The starting design was a helical minibinder of 94 residues, set against the ribonuclease P protein component of Candidatus Amoebophilus.

Target sequence: MRHTFKAYERLKSEKLIQQLFEQGKMVRDLYPLRLIYLPCNKNIISHHQVLFSVPKKKVKHAVDRNAIKRKMREAYRLHKHLLISRPANPIYFLLAYVYVANDQTTNFEIIQKKVLKGIQQINNVLSRVHF

Starting design: MIYTKEEVLKIIKEVLPDKESALLQARALLNIVKEGYFEIFEDIYETLKEDPDVDERDLKVLKARYEILKRFKGYKEESAKILEEIIEELEKEQ

The binder's second helix lay along target Q18, F21 and E22. Its third helix placed Y37, I40, F41 and I44 around target F21, beside a nonpolar strand surface, and its fourth met target E14, I17 and Q18. Acidic binder residues paired with target R10, K56 and K57.

All structures and changes in binding described here were computed, and none was measured. Each step mutated the best design so far, called the reference, and was compared with it. Mutated positions always belong to the binder.

## Step 1: positions 28 and 65

A to R at position 28 and R to Y at position 65 were predicted to impair binding. R28 added a salt bridge to target E22 and contact with Q18. Y65 still touched Q18, but lacked the arginine's hydrogen bond to it and its salt bridge to target E14. Either mutation could have been responsible, and the starting design remained the reference.

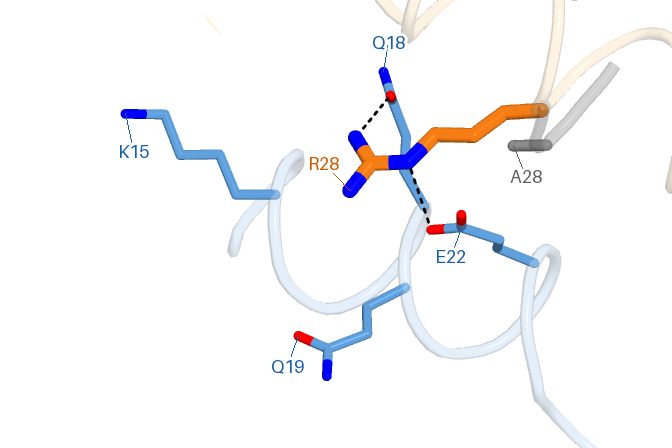
A to R at position 28 near target Q18 and E22, with the old side chain gray, the new one orange and target residues blue. These views use one predicted model apiece and draw its polar contacts as dashes; the text follows the consensus of the predictions, so the two can differ.

## Step 2: positions 16 and 37

With L to S at position 16 and Y to W at position 37, predicted binding was greatly improved. The loop residue L16 had only grazed target Q18, and S16 made no lasting contact. W37 kept the tyrosine's contacts with target F21, M26 and I36 and added K25, so its larger ring plausibly covered this patch better. Binder L24 also settled against target Q18, Q19 and E22, while binder R65 lost its salt bridge. The credit could not be divided, and both mutations entered the reference.

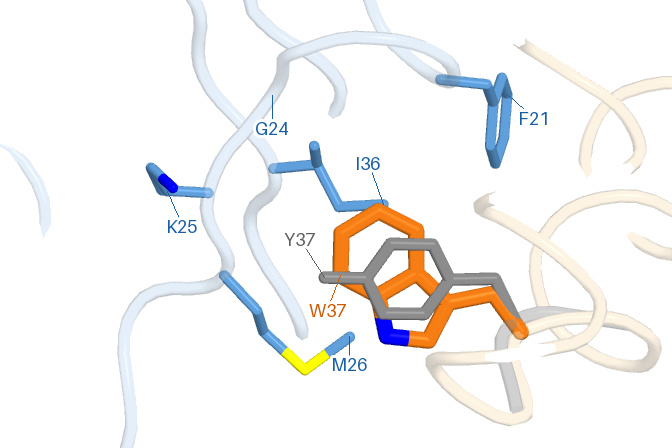
Y to W at position 37, with target F21, K25, M26 and I36.

## Step 3: positions 27 and 39

The modelled interaction got weaker with R to K at position 27 and E to Y at position 39. K27 rested against target E22 as the arginine had. E39 had formed salt bridges with target K57 and K58, whereas the uncharged Y39 found no stable partner. Tyrosine may have suited this basic loop poorly, though it was not tested alone. Neither mutation was kept.

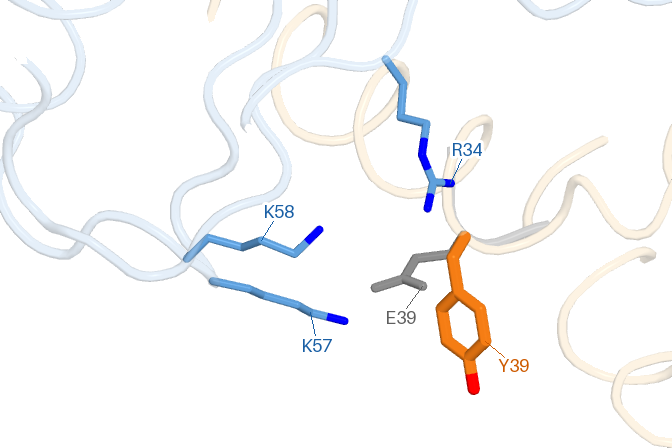
E to Y at position 39, with target R34, K57 and K58.

## Step 4: positions 25 and 44

Q to R at position 25 and I to M at position 44 were predicted to destabilize the complex. R25 exchanged contact with target Q18 for a salt bridge to E14. I44 had nestled against target F21, L51 and V98, and M44 reached I17 but left V98. Flexible methionine perhaps fitted this hollow less well than branched isoleucine. The reference stood.

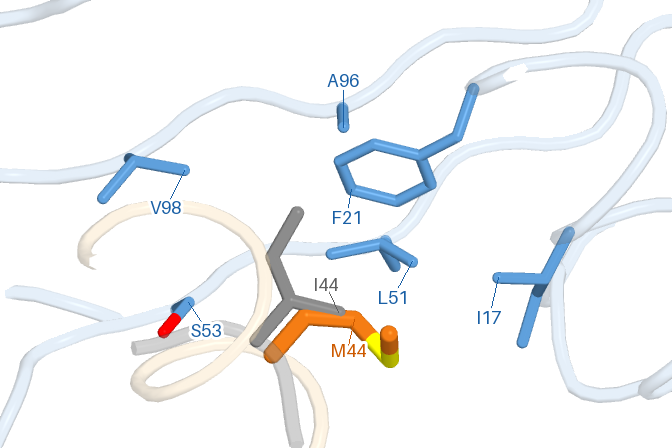
I to M at position 44, with target I17, F21, L51 and V98.

## Step 5: positions 39 and 65

E to D at position 39 and R to A at position 65 were predicted to improve binding. The shorter D39 held target K57 but not K58, and A65 gave up the arginine's contacts with target Q18. Elsewhere, binder S21 gained a hydrogen bond to target K15, binder D58 regained one to the E14 backbone, and binder V54 met target K12. Removing a long side chain may have let the neighbors sit better. This design became the reference.

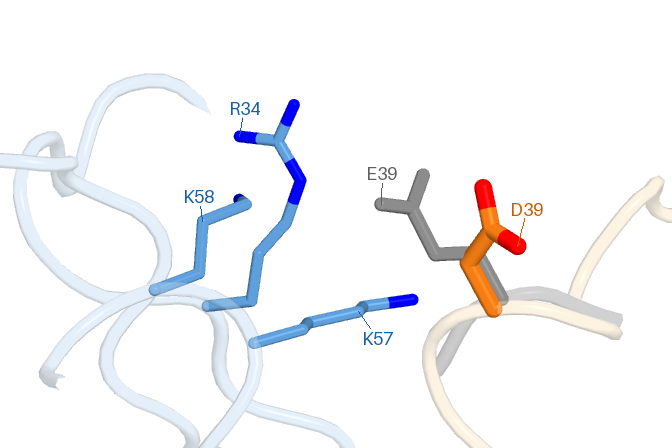
E to D at position 39, with target R34, K57 and K58.

## Step 6: positions 48 and 58

Predicted binding was essentially unchanged by L to I at position 48 and D to E at position 58. I48 made firmer contact with target I17. E58 kept the hydrogen bond to the target E14 backbone but no longer touched S13, and binder V54 lost target K12. These small exchanges were not adopted.

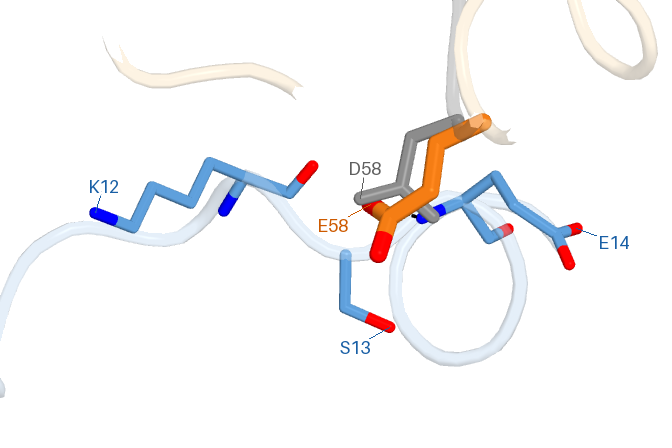
D to E at position 58, with target K12, S13 and E14.

## Step 7: positions 24 and 32

L to Y at position 24 and I to N at position 32 were predicted to destabilize the complex severely. L24 had spanned target K15, Q18, Q19 and E22, while Y24 retained only K15 and Q19. Polar N32 scarcely reached target F21, against which isoleucine had packed, probably leaving that ring less well buried. The contacts gained in step 5 also vanished, and the pair was discarded.

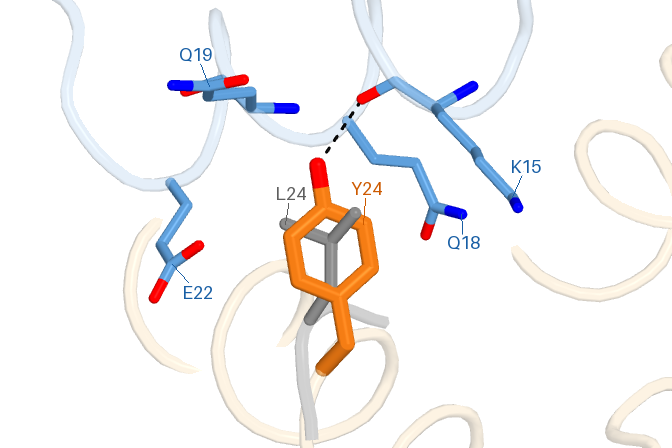
L to Y at position 24, with target K15, Q18, Q19 and E22.

## Step 8: positions 24 and 53

L to P at position 24 and D to T at position 53 left the modelled interaction about as strong as before. P24 only brushed target E22, and T53 traded a salt bridge with target R10 for a hydrogen bond to K12. New contacts from binder D18 to target K15 and binder A28 to target F21 may have compensated. The reference stayed, and this tolerance at position 24 cast suspicion on N32 in step 7.

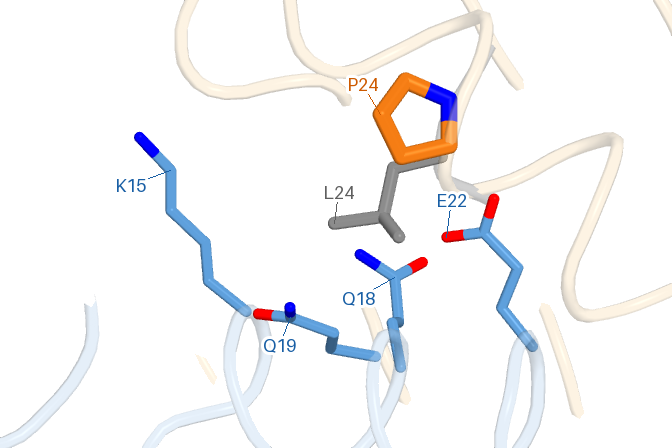
L to P at position 24, with target K15, Q18, Q19 and E22.

## Step 9: positions 27 and 42

R to M at position 27 and E to D at position 42 had little effect on predicted binding. M27 still lay against target E22, suggesting that this contact needed no positive charge, and D42 preserved the salt bridge to target K57. Neither was carried forward.

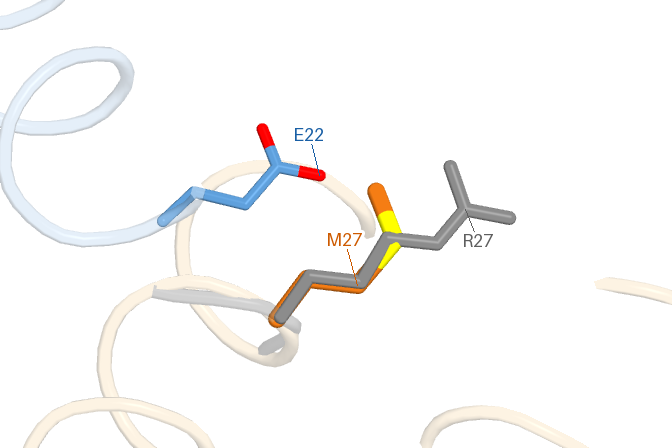
R to M at position 27, with target E22.

## Step 10: positions 39 and 41

The modelled interaction held steady with D to E at position 39 and F to H at position 41. E39 again reached both target K57 and K58, and the more polar ring of H41 took over the contact with target F21. The reference was retained.

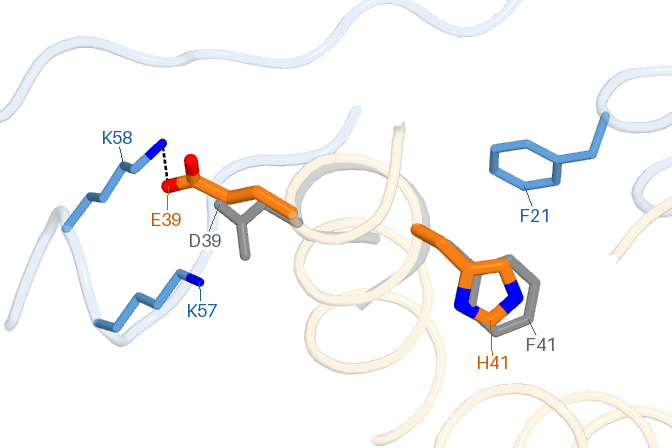
D to E at position 39 and F to H at position 41, with target F21, K57 and K58.

## Step 11: positions 21 and 39

S to Y at position 21 and D to T at position 39 left predicted binding much the same. Y21 replaced serine's hydrogen bond to target K15 with one to E14 and leaned on both residues. T39 lost the salt bridge to target K57, so a missing charge alone seemed unlikely to explain step 3. Both were set aside.

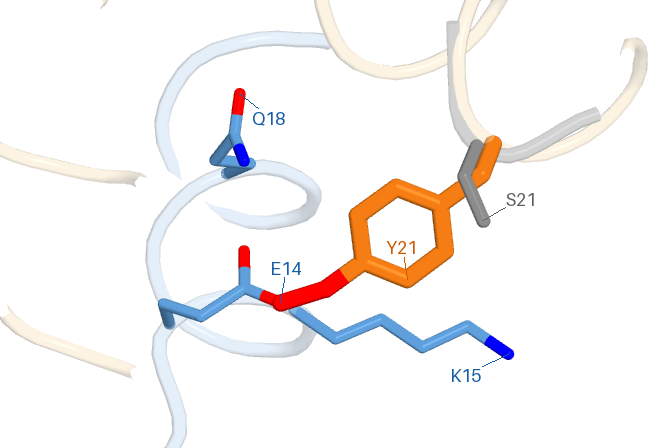
S to Y at position 21, with target E14, K15 and Q18.

## Step 12: positions 32 and 47

Predicted binding was sharply reduced by I to Y at position 32 and T to H at position 47. Y32 still touched target F21, but H47 lost threonine's hydrogen bond and close fit to target S53, and merely grazed K69. Binder F41 left target F21, while binder D43 rearranged its hydrogen bonds and lost target K57. Either larger side chain could have disturbed the seating of the third helix. The reference was unchanged.

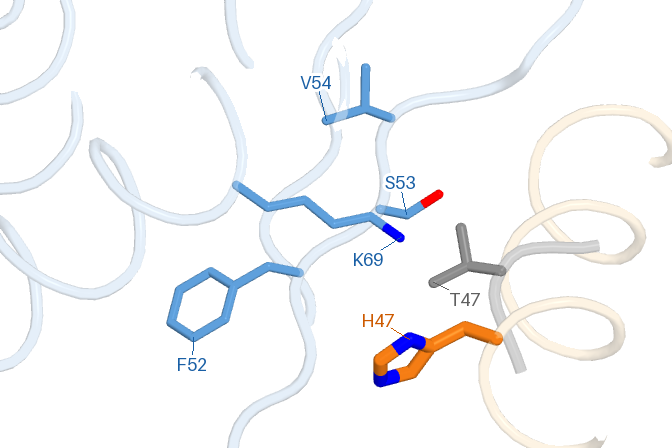
T to H at position 47, with target S53 and K69.

## Step 13: positions 21 and 24

S to N at position 21 and L to V at position 24 were predicted to make little difference. N21 lost the hydrogen bond to target K15, and the smaller V24 kept Q18, Q19 and E22 but not K15. Contact with that lysine appeared dispensable. The pair was not kept.

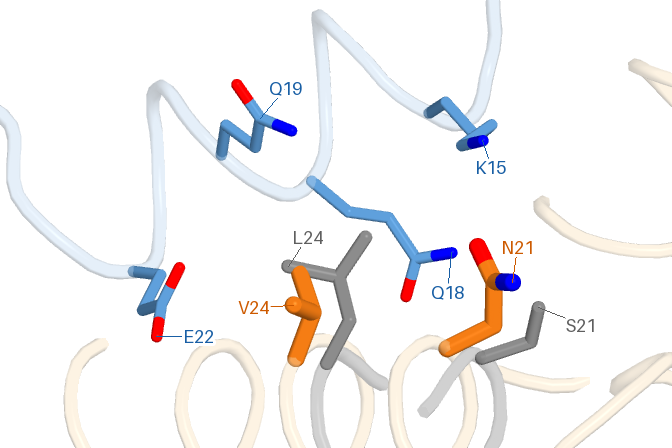
L to V at position 24 and S to N at position 21, with target K15, Q18, Q19 and E22.

## Step 14: positions 2 and 39

With I to K at position 2 and D to E at position 39, predicted binding hardly moved. Position 2 had no lasting target contact in either form, and E39 this time barely reached target K57. The reference stayed. As in step 10, restoring glutamate cost little, which suggested that the gain in step 5 came mainly from A65.

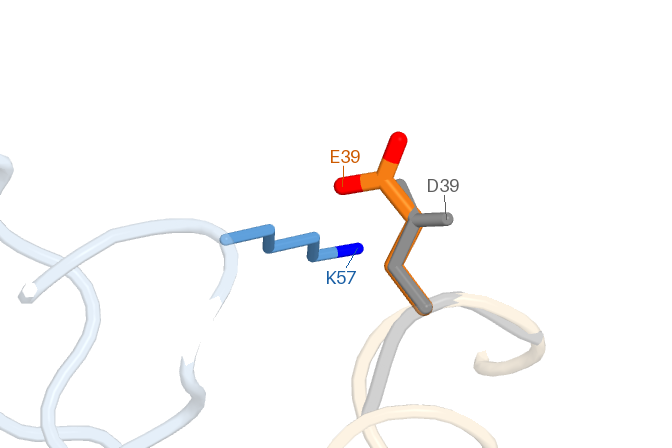
D to E at position 39, with target K57.

## Step 15: positions 25 and 44

Q to F at position 25 and I to F at position 44 weakened the modelled interaction. F25 stayed on target Q18 and added a hydrogen bond to it through its backbone. F44 added target S53 and A96 to isoleucine's contacts, but binder D43 lost its salt bridge to target K57 and binder D58 its bond to the E14 backbone. The ring may have crowded the hollow. Both mutations were dropped.

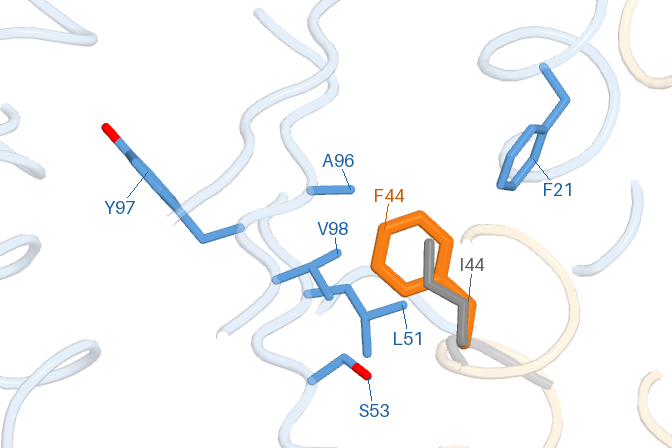
I to F at position 44, with target F21, L51, S53, A96 and V98.

## Step 16: positions 25 and 40

Q to F at position 25 and I to V at position 40 left predicted binding about level. F25 behaved as before, and V40 kept target F21 and R34 while adding I36. The reference stood, and the tolerance of F25 here pointed to F44 as the likelier cause of the loss in step 15.

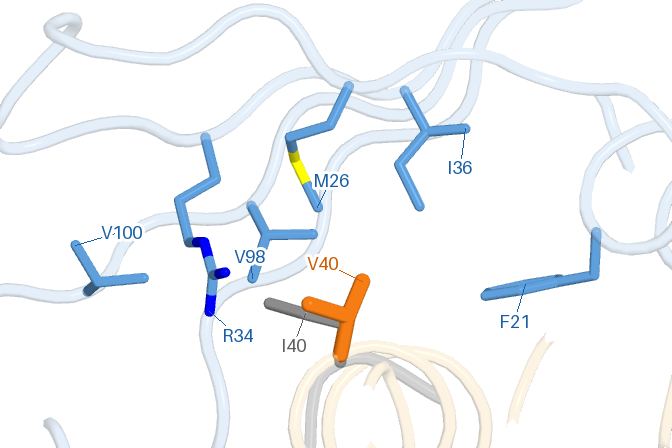
I to V at position 40, with target F21, R34 and I36.

## Step 17: positions 25 and 40

Neither a clear gain nor a clear loss was predicted for Q to L at position 25 and I to D at position 40. L25 met target Q18 much as F25 had. D40 left target F21 but formed a salt bridge with R34, which may have offset the lost nonpolar contact. Neither was adopted.

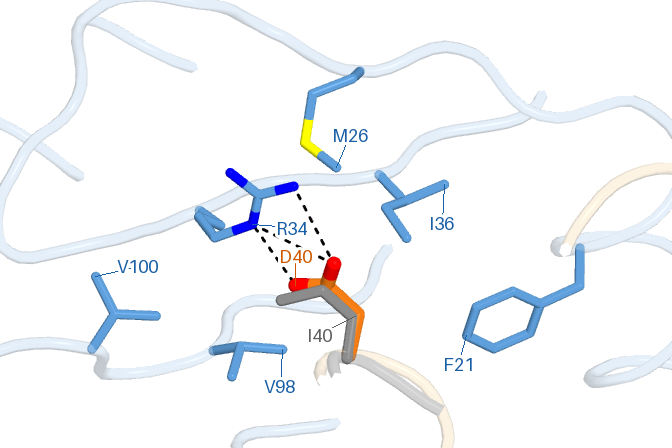
I to D at position 40, with target F21, R34 and I36.

## Step 18: positions 40 and 62

The modelled interaction was about equally strong with I to F at position 40 and L to I at position 62. F40 extended beyond target F21 and R34 to M26, I36, A96 and V98, while I62 kept leucine's contacts with target E14 and I17. The contacts did not explain why this wider coverage brought no gain. The reference stayed.

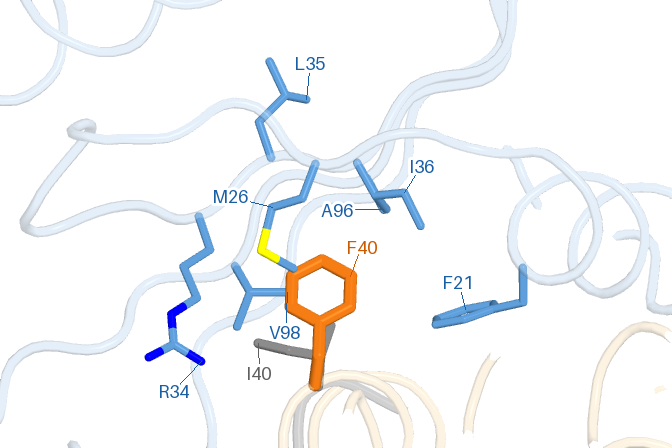
I to F at position 40, with target F21, M26, R34, I36, A96 and V98.

## The resulting design

The best design came from step 5 and carried S16, W37, D39 and A65. Its interface was confidently modelled, and its predicted binding was greatly improved over the start.

Final sequence: MIYTKEEVLKIIKEVSPDKESALLQARALLNIVKEGWFDIFEDIYETLKEDPDVDERDLKVLKAAYEILKRFKGYKEESAKILEEIIEELEKEQ

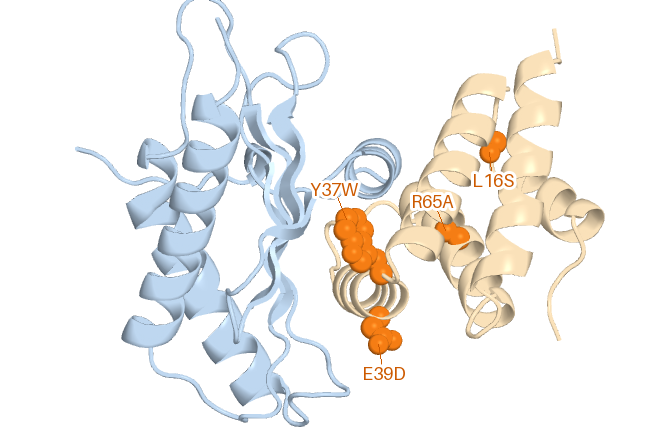
The final complex, with the target pale blue, the binder pale orange and side chains that differ from the start as orange spheres.

## What the target wants

The predictions favored a closely fitted nonpolar core around target F21: binder W37 across K25, M26 and I36, isoleucine at positions 32 and 44, and a small hydrogen-bonding T47 against target S53. They also favored serine at position 16 and alanine at position 65. Since mutations came in pairs, these individual preferences remained inferences.

Around the core, binder acids at positions 42, 43, 50, 51 and 53 faced target K57, K56 and R10, although the salt bridges at 39 and 53 could each be lost with little predicted cost. Positions 21, 24, 25, 27 and 40 accepted varied side chains.

The predictions argued against asparagine or tyrosine at position 32, histidine at 47, and methionine or phenylalanine at 44. They also gave no reason to pursue contacts for their own sake, since the salt bridges added by arginine at positions 25 and 28 both came in designs with reduced predicted binding.